# A minibinder for a CMP/dCMP-type deaminase domain protein from Actinomycetes

## The target and its site

The target is a CMP/dCMP-type deaminase domain-containing protein from Actinomycetes, and the sequence used here may be only one domain of it. Enzymes of this family typically remove an amino group from cytosine-containing nucleotides.

Target sequence: MTVESDDERWMRHAIELARHCPPSPDAFSVGAVVVVENEVVAQGYSRQDNPHDHAEEVALRALRLAPGREMTTQDDHIGGGDLTDATIYSTMEPCGERASRPIPCAQLIIQSGLTRVVYAVGEPTTFVAAPRGAQLLREAGLTVVYLPELAKAAREVSRPIMLVCRICL

The site centers on a target strand, L163 to R166, that runs on into the loop residues I167, C168 and L169. Around it lie a helix with A151, K152 and R155, the loop from R159 to M162, and further loops carrying P25, D26 and F28, then E93, then the stretch from V121 to T126. It is a mixed surface: greasy side chains such as F28, M162, I167 and L169 sit among the positive charges of K152, R155, R159 and R166.

The binder is a minibinder of 85 residues, with two helices and four strands.

Starting design: PSEAERKYEAFFAAGILKSVKEQPDGVFDLLMRDPDTGEDFPLIYDPEDKTVKINASEEDYRRLLPMIKDVLRTVLEVFKERRQQ

Predicted complex (target, then binder):
Amino acid sequence: MTVESDDERWMRHAIELARHCPPSPDAFSVGAVVVVENEVVAQGYSRQDNPHDHAEEVALRALRLAPGREMTTQDDHIGGGDLTDATIYSTMEPCGERASRPIPCAQLIIQSGLTRVVYAVGEPTTFVAAPRGAQLLREAGLTVVYLPELAKAAREVSRPIMLVCRICL
Amino acid sequence: PSEAERKYEAFFAAGILKSVKEQPDGVFDLLMRDPDTGEDFPLIYDPEDKTVKINASEEDYRRLLPMIKDVLRTVLEVFKERRQQ
């Protein structure tokens, strides 16, 4: 039995969450997990509560509502707790595009107080010409880790429902 | 420019190929145009397992397949050549 890193273990958890996404022919299926001190404290997946949900958005919403993390009247950030050891695992690079949506997921992560982001698949150019989520996170000072070891598994679960064919070139 | 680079540029000039991105894991994301309908369509090619993922009917895929193969051969050769420079 091969011993996985903690990051690989939690990314596999995020990948399993992504299997729950409602099917879509034109949107990717993403899972997200927030871990503090080796425990899952929040999670979410694409289209979980409504058709427009992003996994990271759902996870961060759940994090703000977690027991022991209630906001005080003076602060809009998560309780008095420090998130310096917290990591968000997302199967796909958080979106960084600032058009149309009020706040992209990369910006939501920056505002959350989380300090570390791990992802397995870069945001495809299918809907965004120049994905910049990882770059924006790094520029804001977050630690951003790419996990190529799980990229194939994450891509497999993330795909829109489409025709899949073997091809001989 | 090599023959592959000239074909690659020609696909863009003809509007057949709209974008190409090689992901860090080696998977290719393409945006192509169906020449018969004029509609853009995404295509994902994984060279490791040699699969194409496409949002199309089987009938449309069969019709587009020769073009898809030509584009993919060209893209793979171009990216190989660029890596060797």

The structures and the effects alike were computed, the effects from interface scores, and none of it was tested at the bench. For the starting design, the modelling gave no placement on the target that could be trusted, so we cannot say what each of its residues touched.

## The loop after strand four, and the second helix

The first round was S57→L, in the loop just before the binder's second helix. It replaced a small polar side chain with a larger greasy one. Predicted affinity was essentially unchanged, and the starting design stayed the best design so far. The new model was no easier to trust than the old, so the contacts offer no explanation.

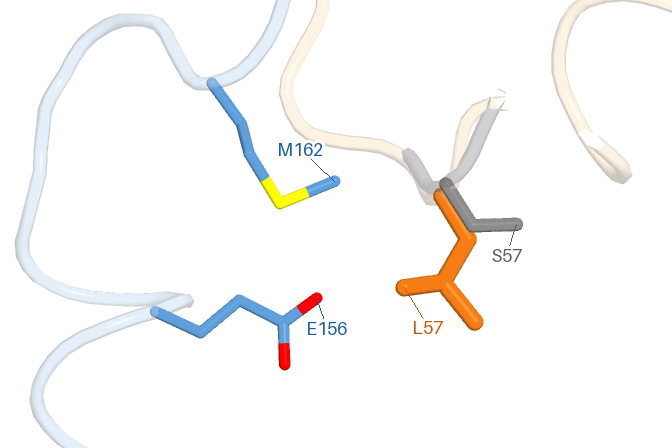
S57→L on the binder, with the old side chain gray, the new one orange and the target's E156 and M162 blue; the old binder is laid onto the new pose. These views use one predicted model apiece and draw its polar contacts as dashes; some don't hold up in repeat predictions, and the text doesn't count them.

The next round made two swaps together, L72→K and L76→K, both on the second helix. Each exchanged a greasy side chain for a long, positively charged one. The pair underperformed the best design so far in silico, and both leucines were kept. With no reliable placement before or after, the cause stays open; one possibility is that the helix lost greasy surface it needed. The round cannot say which lysine mattered more.

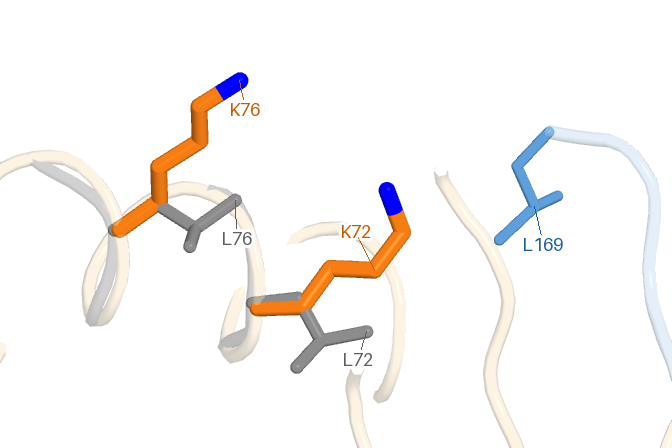
L72→K and L76→K on the binder's second helix, with the target's L169 drawn and the old binder laid onto the new pose.

## The strands, one at a time

Round three was I54→L, in the fourth strand, a change of shape between two greasy side chains of equal size. It was predicted to be tolerated, with no real gain or loss, and isoleucine stayed. The contacts were again unresolved, though so mild a change might well be expected to do little.

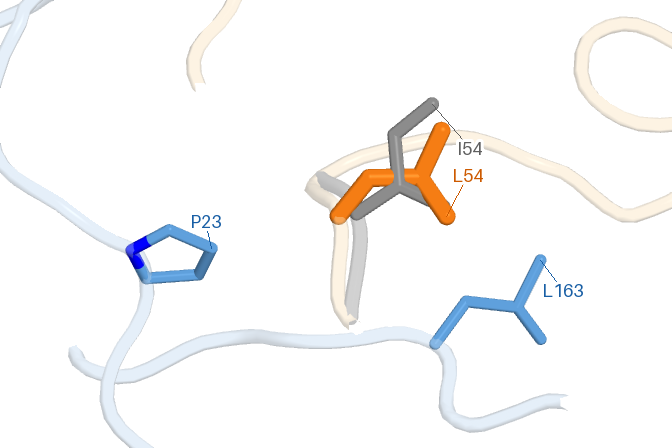
I54→L on the binder's fourth strand, with the target's P23 and L163 drawn and the old binder laid onto the new pose.

Then came Q23→N, in the first strand, which kept the amide group but shortened the side chain. Predicted affinity came out level with the best design so far, so glutamine remained. No contact could be assigned to either residue with confidence.

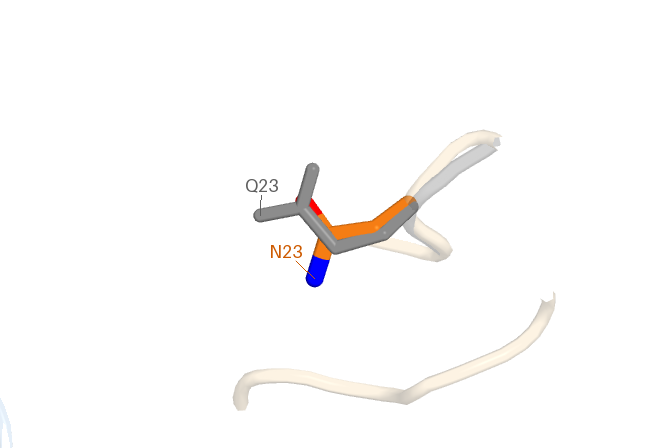
Q23→N on the binder's first strand, with the old binder laid onto the new pose and no target residue close enough to be drawn.

Round five returned to the fourth strand with V52→W, putting a large aromatic ring where a compact valine had been. The swap was predicted to impair binding, and valine stayed. The models were too uncertain to show why, but tryptophan's much greater bulk may simply not have been accommodated.

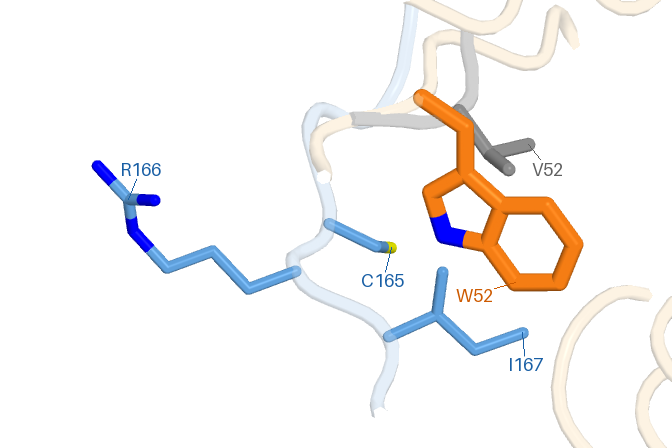
V52→W on the binder's fourth strand, with the target's C165, R166 and I167 drawn.

In the second strand, D29→N removed a negative charge while keeping nearly the same size. There was no meaningful predicted change, and the aspartate was retained. Nothing in the models tied this residue to the target.

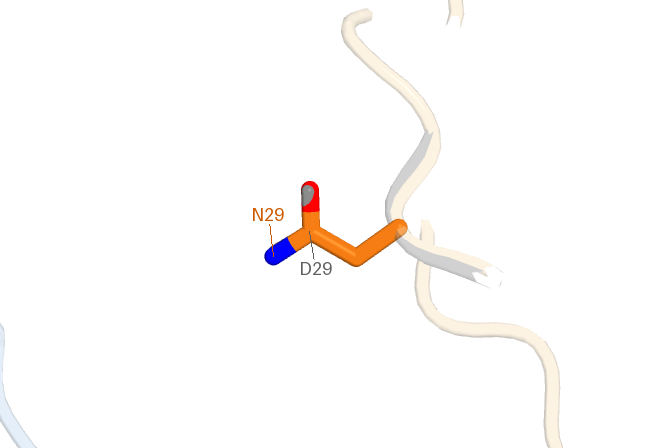
D29→N on the binder's second strand, with the old binder laid onto the new pose and no target residue close enough to be drawn.

## Strand four, strand three and the loop between them

Round seven was K53→M, in the fourth strand. The old lysine's contacts were unknown; the swap gave up its positive charge for an uncharged, flexible side chain. This one outperformed the starting design in silico, and it became the best design so far. M53 now lay against the target's R159, M162 and V164. A likely reason is that methionine suits greasy neighbors, and does not bring a positive charge up to R159 as lysine would.

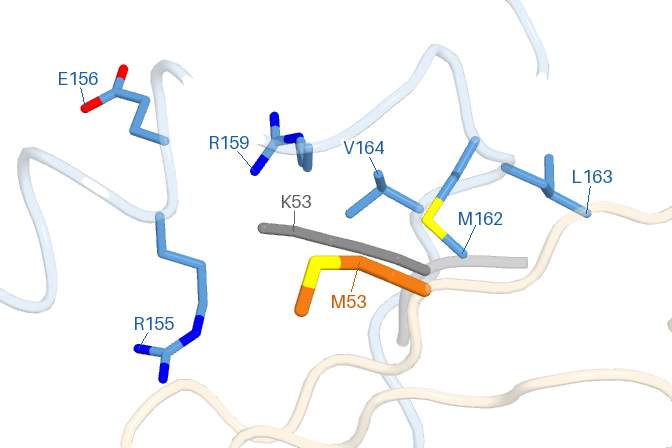
K53→M on the binder's fourth strand, with the target's R155, E156, R159, M162, L163 and V164 drawn.

With M53 in place, Y45→F was tried in the third strand. The tyrosine had rested against the target's I167 and L169, and the swap removed only its hydroxyl. Predicted affinity held steady, and tyrosine was kept. F45 covered the same two target residues, while the binder's T51 lost its contact with C165. It seems that the ring, rather than the hydroxyl, was the useful part.

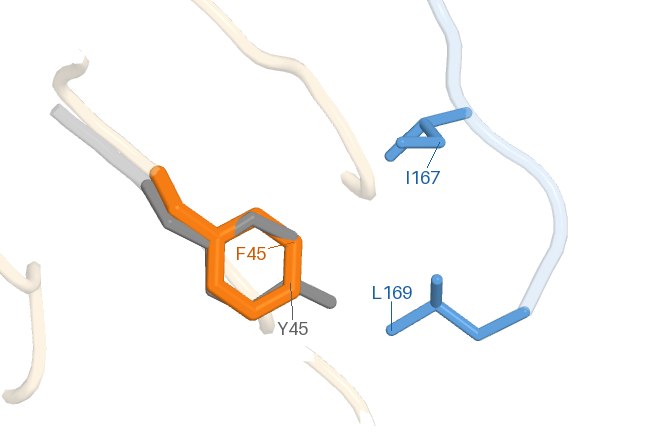
Y45→F on the binder's third strand, with the target's I167 and L169 drawn.

The following round paired L30→V, in the second strand, with D49→N, in the loop between strands three and four. Before the change, L30 had only grazed the target's T125, and D49 had made slight contact with K152 and R166. Together the swaps brought a predicted loss, so neither was carried forward. The new side chains could not be placed reliably. Losing the negative charge of D49 near two basic target residues may have contributed, but the round does not separate it from the trimmed leucine.

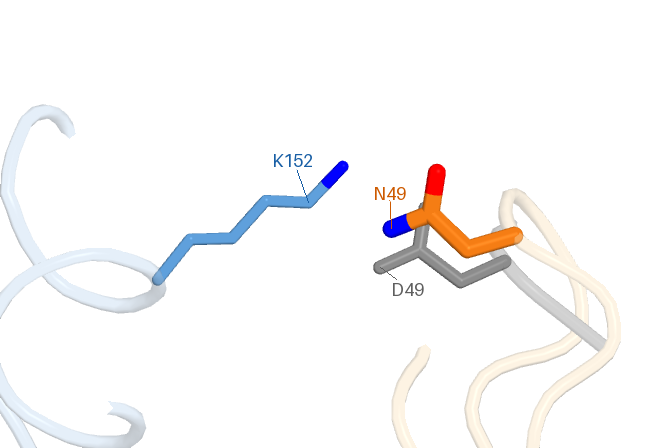
D49→N in the binder's loop between strands three and four, with the target's K152 drawn.

## Strand three and the turns

Round ten was P42→M, in the third strand. The proline had made no steady contact with the target. The swap was predicted to be strongly advantageous, far ahead of the design it was built on, and M42 joined M53 in the best design so far. The new side chain reached the target's D26, F28, P160 and M162. Elsewhere, the binder's V52 gained a contact with C165 and its D25 lost one with A151. The probable benefit is the greasy surface that a long, flexible methionine could bury there.

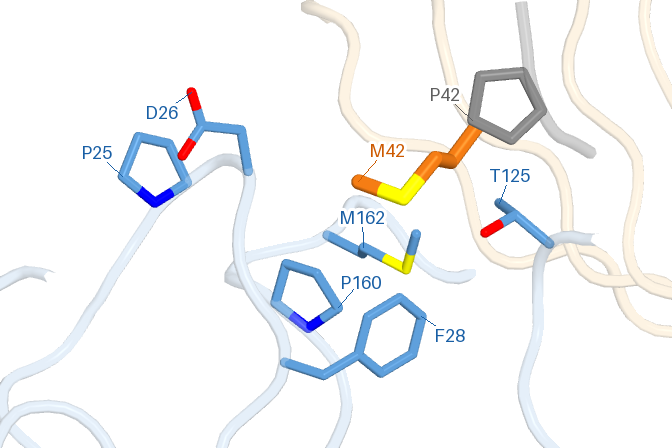
P42→M on the binder's third strand, with the target's P25, D26, F28, T125, P160 and M162 drawn.

Next was P24→V, in the loop between the first two strands, where the proline lay against the target's Y146. The swap was predicted to impair binding, and proline stayed. Yet V24 still touched Y146, S19 gained a hydrogen bond to T125, K21 and M42 gained contacts with T125 and T126, and K21 no longer sat near the like-charged R132. These contacts do not explain the loss.

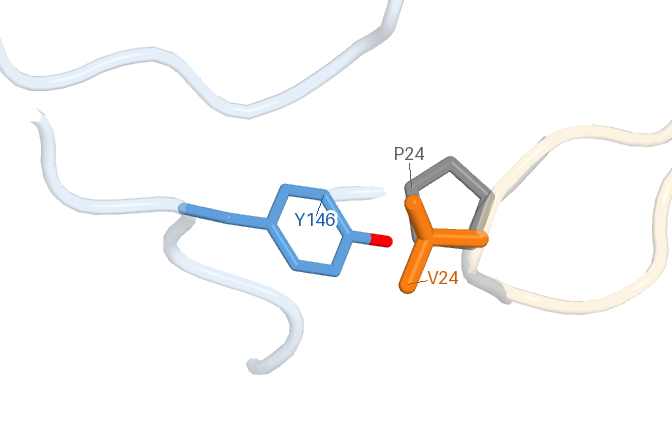
P24→V in the binder's loop between strands one and two, with the target's Y146 drawn.

Round twelve combined D49→E with R63→K, the latter on the second helix. D49 now formed a salt bridge with the target's K152, while R63 had no steady contact. The pair was predicted to be tolerated, neither better nor worse, and the original residues were kept. E49 made only light contact with K152 and R166, and K63 still touched nothing steadily. Both swaps preserved charge, which may be why so little changed.

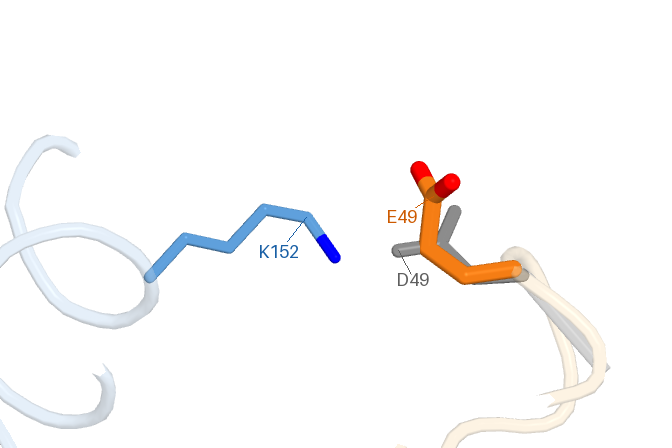
D49→E in the binder's loop between strands three and four, with the target's K152 drawn.

## Strand four, strand three and the first turn

Round thirteen changed two neighbors in the fourth strand, K50→E and T51→V. K50 had shared a backbone-to-backbone hydrogen bond with the target's I167, and T51 had lain against R166. The result was a predicted gain, and both swaps entered the best design so far. E50 kept the backbone bond and added a salt bridge with R166; V51 made only slight contact with V164, C165 and I167. Reversing the charge opposite R166 is the likelier source of the gain, but the two swaps were never tested apart.

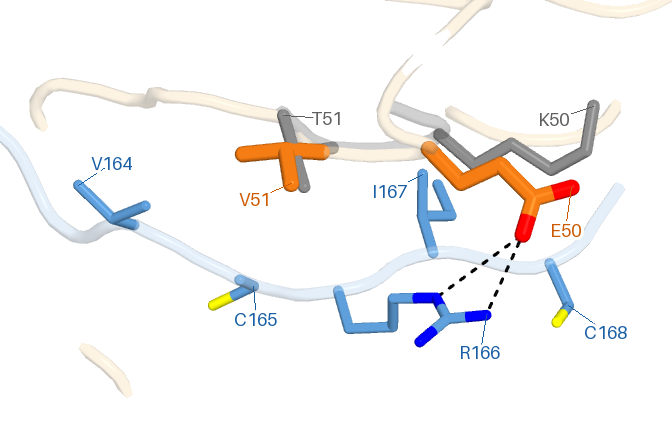
K50→E and T51→V on the binder's fourth strand, with the target's V164, C165, R166, I167 and C168 drawn.

Back in the third strand, I44→F put an aromatic ring where isoleucine had touched the target's F28 and M162. The swap was predicted to be severely damaging, and isoleucine was kept. F44 met the same two residues, and the first strand and turn even gained contacts, S19 with T125 and D25's backbone with Y146. But V52 lost its contact with C165, and M53 lost M162. Perhaps the larger ring disturbed its neighbors.

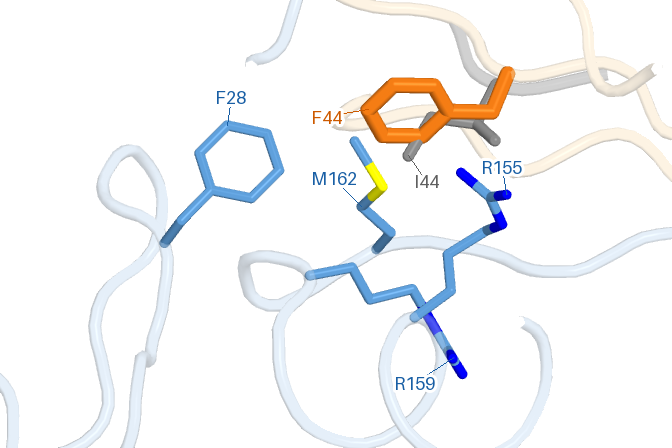
I44→F on the binder's third strand, with the target's F28, R155, R159 and M162 drawn.

Round fifteen was D25→T, in the loop between strands one and two, where the aspartate formed a salt bridge with the target's R155. Predicted affinity fell sharply, and D25 stayed. T25 had no steady contact, and the whole binder shifted. K21 lost its links to E93 and to the backbone of E123, and Q23 its bond to the backbone of G122; L31 and E39 picked up H20 and R19 instead. Threonine carries no charge to pair with R155, which probably helped to loosen this edge.

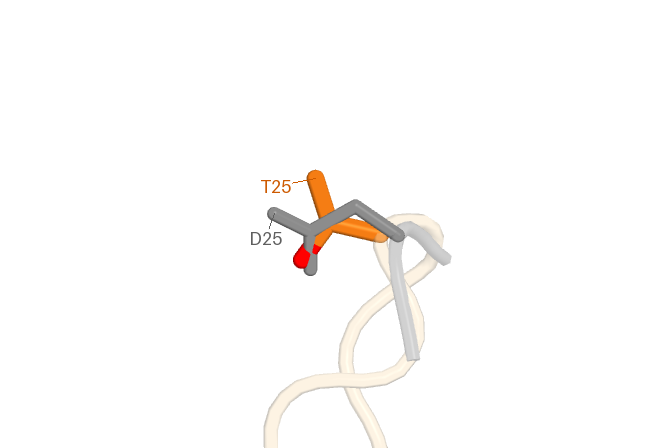
D25→T in the binder's loop between strands one and two, with the old binder laid onto the new pose and no target residue close enough to be drawn.

## The assembled interface

That was the last round. The overall best was the design from round thirteen, carrying P42→M, K50→E, T51→V and K53→M. Its predicted affinity was far higher than the starting design's, and its modelled placement was now a confident one.

Final design: PSEAERKYEAFFAAGILKSVKEQPDGVFDLLMRDPDTGEDFMLIYDPEDEVVMINASEEDYRRLLPMIKDVLRTVLEVFKERRQQ

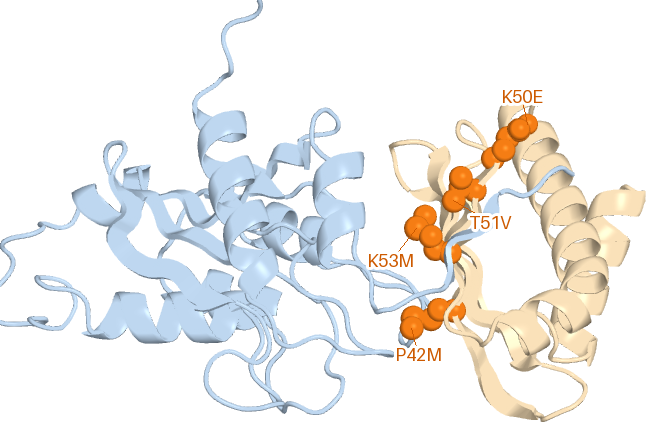
The whole final complex, with the target pale blue, the binder pale orange and the side chains that differ from the start shown as orange spheres.

## What this target wants from a binder

The predictions favor a binder that matches both characters of the surface. Toward the target's F28, P160 and M162, they favor flexible or compact greasy side chains: methionine at 42 and 53, isoleucine at 44. Phenylalanine at 44 is best avoided. Along the target's central strand, V52 and I54 combined backbone hydrogen bonds with greasy contact; tryptophan at 52 was predicted to be harmful, while leucine at 54 looked acceptable before the placement was clear.

Facing the basic residues, the predictions favor acids: aspartate at 25 for R155, aspartate or glutamate at 49 near K152, and probably glutamate at 50 for R166, though that last gain was shared with V51. Losing the charge at 25 was predicted to be costly; the loss at 49 was tested only alongside L30→V.

On the first strand, K21 paired with the target's E93, and K21 and Q23 bonded to the backbone of its E123 and G122. Over I167 and L169, an aromatic ring at 45 served with or without its hydroxyl, backed by Y61, L65, K69 and L72 on the second helix. Lysines at 72 and 76 together are better avoided. Proline at 24 was preferred to valine, for reasons the contacts leave open.